Scientist: The target is a eukaryotic cysteine proteinase inhibitor, with this sequence: MAAGGVRQSEGFQNSLEIEDLARFAVDDYNKKQNGLLELKKVTNVKEQVVAGTMYYITLEAAEGGQKKVYEAKVWVKPWMNFKEVQEFKLLGDA

The starting minibinder has this sequence: SMTPEEIEAEIKSLRYKAGEDIRSMEIFEAALLPLGKPEHREEYDLFAAYVAGQKARLAELRQ

A model of the two together, with the target as the first chain:
Amino acid sequence: MAAGGVRQSEGFQNSLEIEDLARFAVDDYNKKQNGLLELKKVTNVKEQVVAGTMYYITLEAAEGGQKKVYEAKVWVKPWMNFKEVQEFKLLGDA
Amino acid sequence: SMTPEEIEAEIKSLRYKAGEDIRSMEIFEAALLPLGKPEHREEYDLFAAYVAGQKARLAELRQ
């Protein structure tokens, strides 16, 4: 899966679209891990051109009153209406 | 009902996305189509149709 480099997403092209991907990633994490994260804020987005686009979304989410920072890696193929969370990881405290 | 500013912003967004999608199609063509799987050909055709739709939308906005 050869690709271009990971780079800063220019201008948050469509903040509603990115927020929808962030919600998708949090919901996916909650489903897989039986979690109760609530998305609070997207703080950064990077992207990588692959067969589709790989988004690296830095987000803040809270569970049990604790706000933490996560990175979600989301693969999107809009021609198939496909999106998939490849990785969801804790980065640290907010 | 779009303002001129909204039209220009959509044009810039579509040009950016179309450029990324064209590069992504080239990656797909180079890496996946040679594997000879029929599902990849079908997916590529859908991808090409999607990009054609983006180009048509861009042409519409530029009128």

Colleague: All structures and outcomes here are computed, and none is confirmed by experiment.

Scientist: What does Tyr16Arg do in the binder's first helix?

Colleague: The mutant ranks lower than the start. Tyr16 hydrogen-bonds to the target's Arg7 and Glu47 and rests against its Glu10. With arginine, the binder's placement is uncertain. Losing the ring and bringing a positive charge near Arg7 may both hurt.

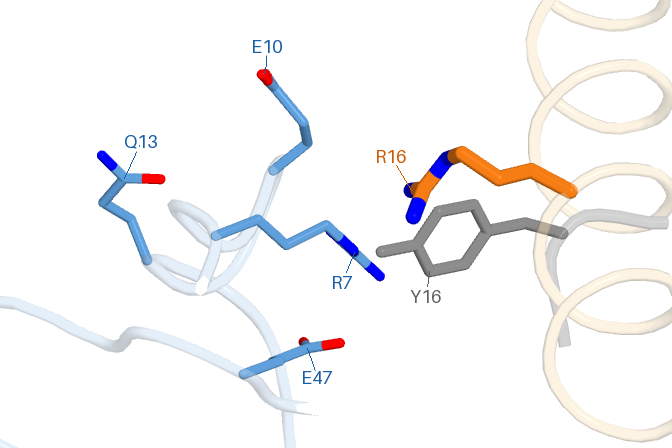
Tyr16Arg is shown with the old side chain in gray, the new one in orange, and target Arg7, Glu10, Gln13 and Glu47 in blue. In every panel, a dashed line is a polar contact in that particular model; some don't hold up in repeat predictions, and the text doesn't count them.

Scientist: And Ile27Leu, further along that helix?

Colleague: It is predicted to diminish binding greatly. Ile27 sits against a nonpolar patch formed by target Ala3, Val49 and Val50, and the mutant has no reliable bound structure. Leucine is similarly hydrophobic but branches further from the backbone, so shape probably matters here.

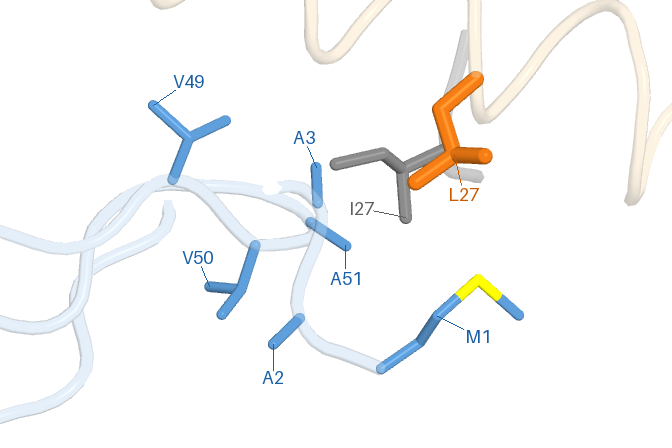
Ile27Leu appears beside target Ala3, Val49 and Val50.

Scientist: How about Phe47Leu, in the second helix?

Colleague: That ranks far higher and becomes the parent sequence, on which subsequent mutations are made. Both side chains touch target Trp79. With leucine, though, binder Asp21 and Ser24 also reach that tryptophan, and binder Glu43 settles against target Lys77. The smaller side chain may let both helices close around the Trp79 loop.

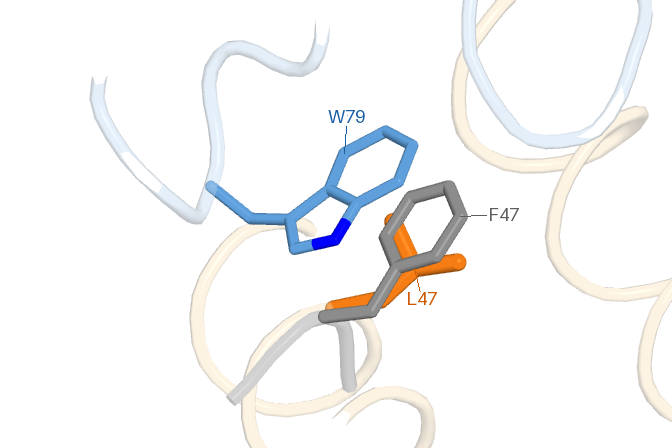
Phe47Leu is drawn with target Trp79.

Scientist: What happens with Ala31Lys in the first helix?

Colleague: The ranking hardly moves, so alanine stays. Ala31 touches Met1 at the target's amino terminus, whereas lysine finds no lasting partner. That small contact seems to contribute little.

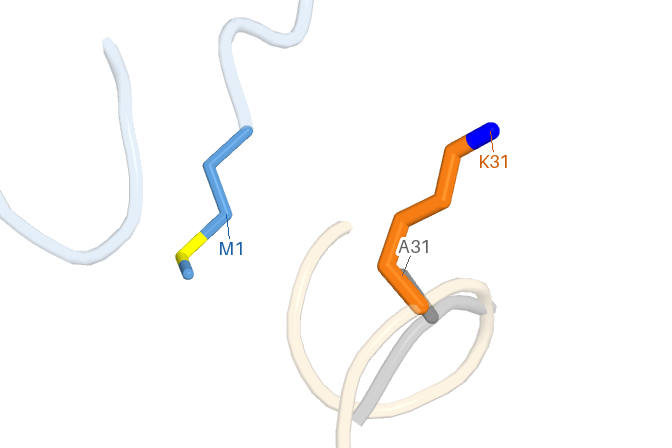
Ala31Lys is shown with target Met1.

Scientist: And Ser24Ile, in the same helix?

Colleague: It is computed to be strongly unfavorable. Ser24 hydrogen-bonds to the backbone of target Val50 and Gly52 and lies against target Trp79. The mutant cannot be placed with confidence. Isoleucine has no hydroxyl to offer that backbone, and its bulk probably crowds the loops.

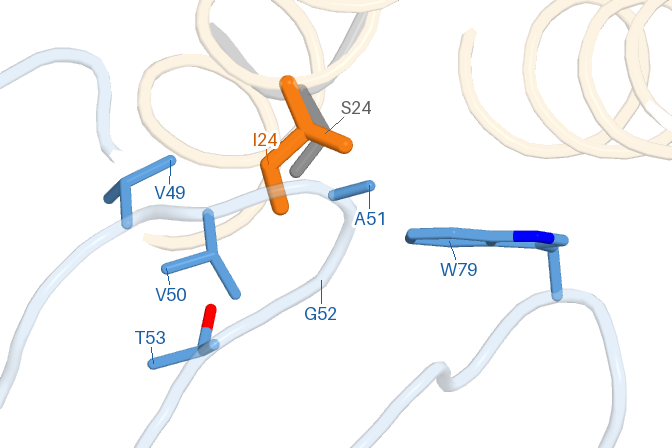
Ser24Ile is laid onto the parent sequence's pose, near target Val50, Gly52 and Trp79.

Scientist: Next door, what does Arg23Gln do?

Colleague: It is predicted to boost binding, and it joins Leu47 in the parent sequence. Arg23 touches target Val49 but also sits near the positively charged target Arg7. Neutral glutamine keeps the Val49 contact, so relief of repulsion is the likely benefit.

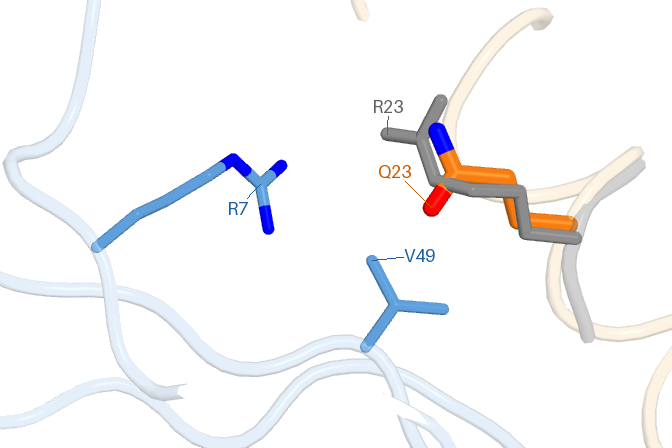
Arg23Gln appears with target Arg7 and Val49.

Scientist: Back at position 16, how does Tyr16Glu fare?

Colleague: It ranks far lower. In this parent sequence, Tyr16 hydrogen-bonds to target Glu47 and the backbone of target Glu10, and lies against both and against target Phe12. Glutamate merely grazes Glu10. It gives up that network, and its charge presumably suits the acidic neighbors poorly. Since arginine also ranks lower, tyrosine's ring and hydroxyl look important.

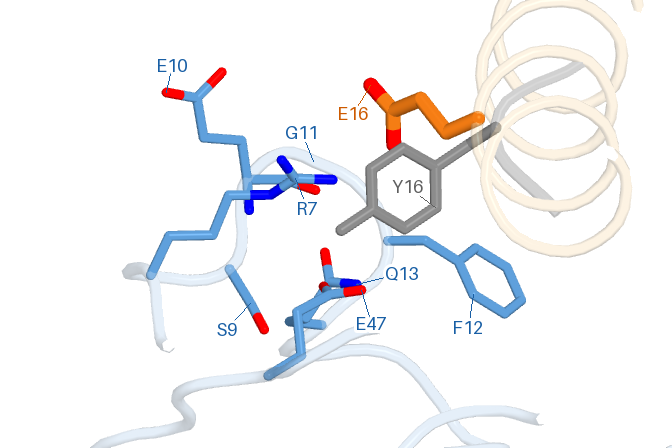
Tyr16Glu is drawn among target Arg7, Glu10, Phe12 and Glu47.

Scientist: What about Glu20Lys, one helical turn along?

Colleague: The charge reversal is computed to be favorable and is carried forward. Glu20 forms a salt bridge with target Arg7 but sits close to the like charge of Glu47, on a target strand. Lysine instead pairs with Glu47, hydrogen-bonds to target Gln13 and Tyr55, and still touches target Val49. Those gains apparently outweigh the lost bridge.

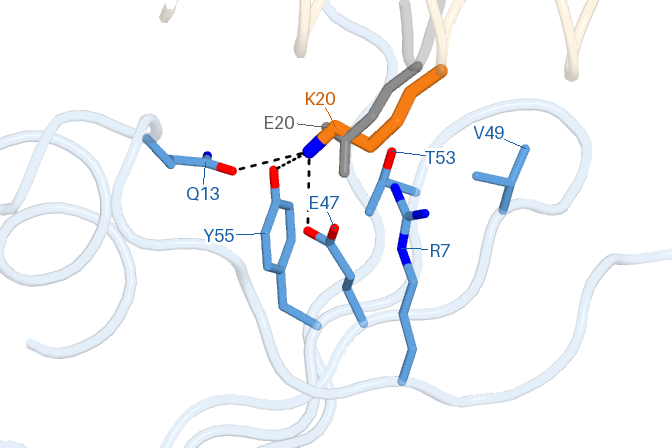
Glu20Lys is shown with target Arg7, Gln13, Glu47, Val49 and Tyr55.

Scientist: And Lys12Ile, earlier in the first helix?

Colleague: It ranks about level with the parent sequence, which keeps lysine. Either side chain leans on target Phe12. Lysine's hydrocarbon stem may already supply what isoleucine offers that ring.

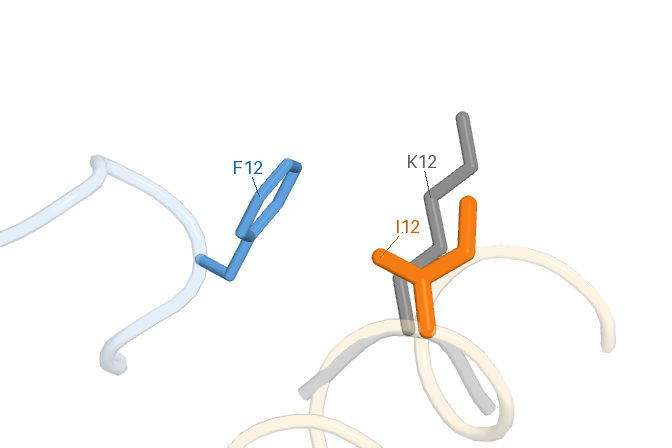
Lys12Ile appears beside target Phe12.

Scientist: In the second helix, what comes of Glu43Asp?

Colleague: Predicted binding is essentially unchanged, and Glu43 stays. The shorter aspartate preserves the salt bridge to target Lys77, along with the hydrogen bond and packing with target Trp79. It loses packing against Lys77 and target Met80, which suggests the carboxylate matters more than the extra reach.

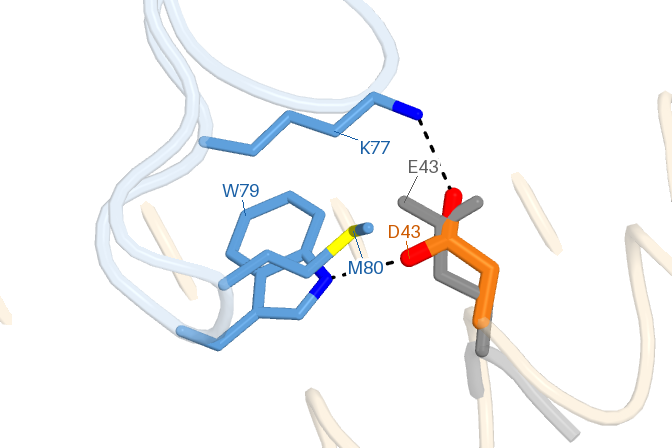
Glu43Asp is drawn with target Lys77, Trp79 and Met80.

Scientist: How does Ile27Pro compare?

Colleague: This mutant ranks much lower. Ile27 now covers target Ala2, Ala3, Val49 and Val50, while proline yields no trustworthy complex. Proline lacks the backbone amide hydrogen that a helix uses for hydrogen bonding, so it may distort the first helix as well as fit the patch poorly.

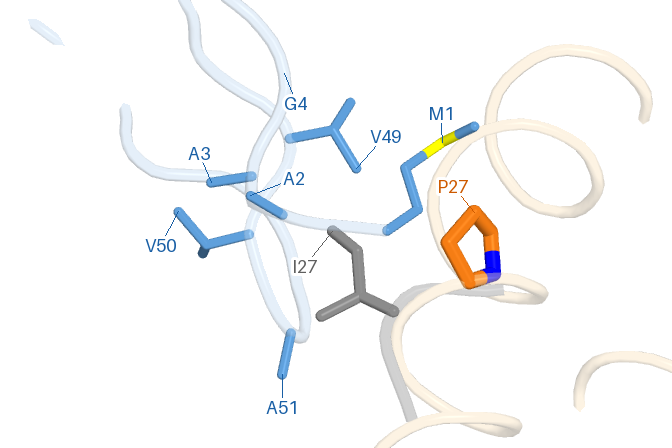
Ile27Pro is overlaid on the parent sequence's pose, beside target Ala2, Ala3, Val49 and Val50.

Scientist: What about Leu47Trp?

Colleague: It is predicted to diminish binding sharply. Leu47 rests on target Trp79, but with tryptophan the bound arrangement becomes doubtful. Crowding is a plausible cause, given that leucine also far outranks phenylalanine, the other large ring tried here.

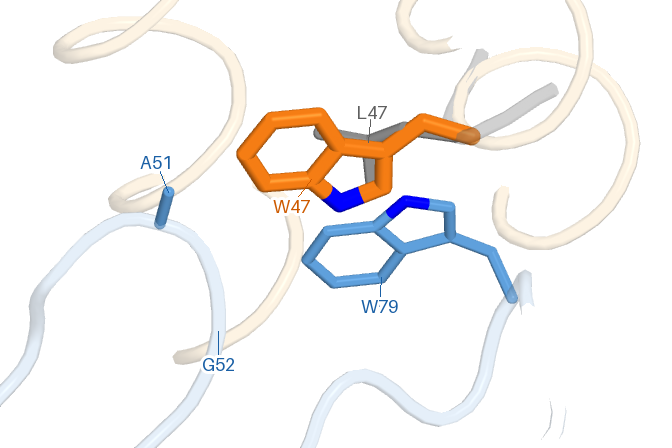
Leu47Trp is shown near target Ala51, Gly52 and Trp79.

Scientist: And Ala30Pro, late in the first helix?

Colleague: That is computed to be highly unfavorable. Contacts don't explain it, since Ala30 has no consistent partner on the target and the mutant's position is unresolved. Proline may disrupt the helix that presents the binder's Ser24 and Ile27.

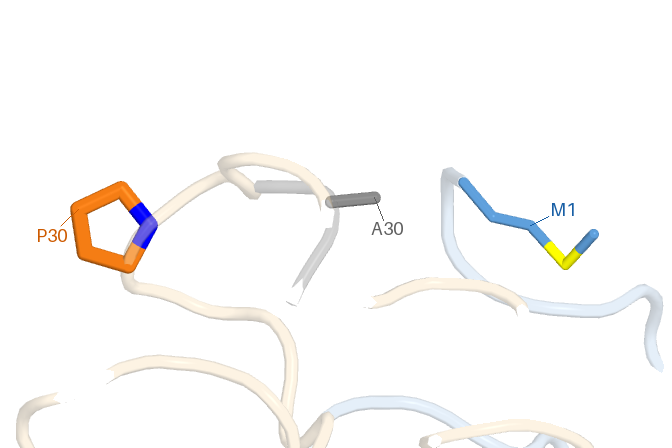
Ala30Pro is superimposed on the parent sequence's pose, with target Met1 drawn.

Scientist: Returning to position 12, what does Lys12Trp do?

Colleague: It makes no appreciable difference to the ranking, so lysine remains. Tryptophan keeps the contact with target Phe12 and adds one with target Glu10, while binder Ser13 also reaches Phe12. Covering more of this loop brings no evident reward.

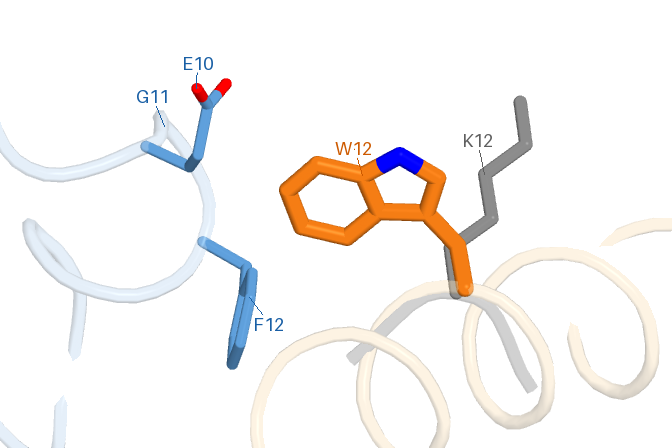
Lys12Trp appears with target Glu10, Gly11 and Phe12.

Scientist: How does Lys20Ala fare?

Colleague: It ranks lower, and Lys20 is retained. Alanine only brushes target Val49 and Thr53, giving up the salt bridge to target Glu47 and the hydrogen bonds to target Gln13 and Tyr55. Binder Tyr16 also loses touch with Gln13. This suggests that lysine contributes through its own interactions, beyond removing glutamate's repulsion.

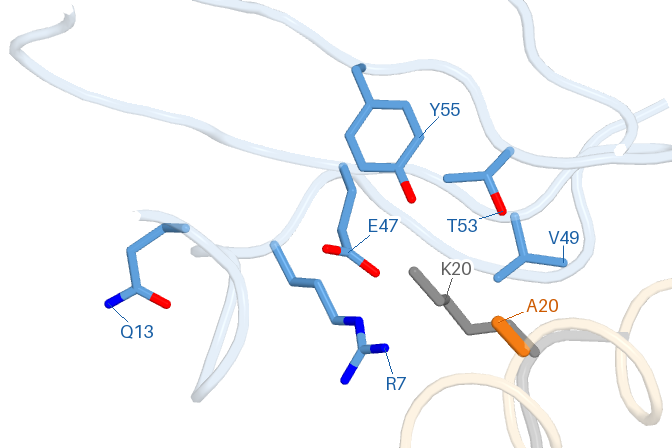
Lys20Ala is drawn among target Gln13, Glu47, Val49, Thr53 and Tyr55.

Scientist: And Glu26Val, also in the first helix?

Colleague: It is computed to be roughly neutral and is not carried forward. Neither glutamate nor valine engages the target persistently, which may be why exchanging a charged side chain for a nonpolar one matters so little.

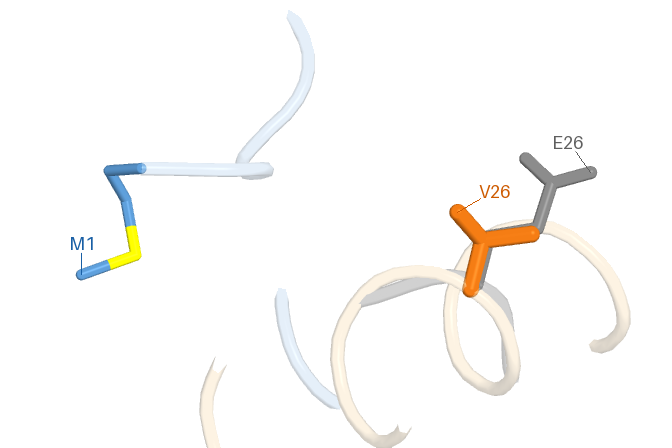
Glu26Val is shown with target Met1.

Scientist: Which design is best overall?

Colleague: The one combining Phe47Leu, Arg23Gln and Glu20Lys. It ranks far higher than the start, and its interface is predicted with confidence. Its sequence is: SMTPEEIEAEIKSLRYKAGKDIQSMEIFEAALLPLGKPEHREEYDLLAAYVAGQKARLAELRQ

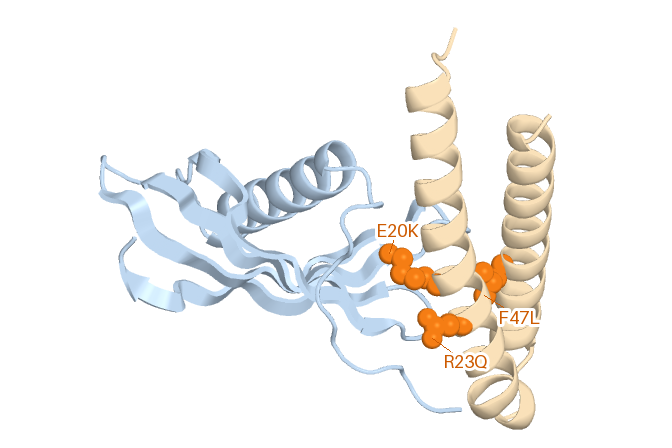
The whole final complex shows the target in pale blue and the binder in pale orange, with Glu20Lys, Arg23Gln and Phe47Leu as orange spheres.

Scientist: So what does this target want from a binder?

Colleague: On the binder's first helix, the predictions favor tyrosine at 16, bridging the target's Glu10 loop and Glu47, and lysine at 20, reaching target Glu47, Gln13 and Tyr55. They prefer neutral glutamine at 23 near target Arg7, a small serine at 24 to hydrogen-bond with the backbone of target Val50 and Gly52, and isoleucine at 27 for the nonpolar patch around target Val49.

On the second helix, they favor a compact leucine at 47 against target Trp79 and accept either acidic side chain at 43 opposite target Lys77. In the final model, binder Lys17 also pairs with target Glu17, binder Phe28 touches target Ala51, and binder Tyr50 lies on target Pro78 and Trp79, though no mutant tests their worth.

Binder positions 12, 26 and 31 tolerate the mutations tried without benefiting. The predictions argue against charged replacements at 16, alanine or glutamate at 20, arginine at 23, a bulky nonpolar residue at 24, even the similar leucine at 27, large aromatic rings at 47, and proline within the first helix.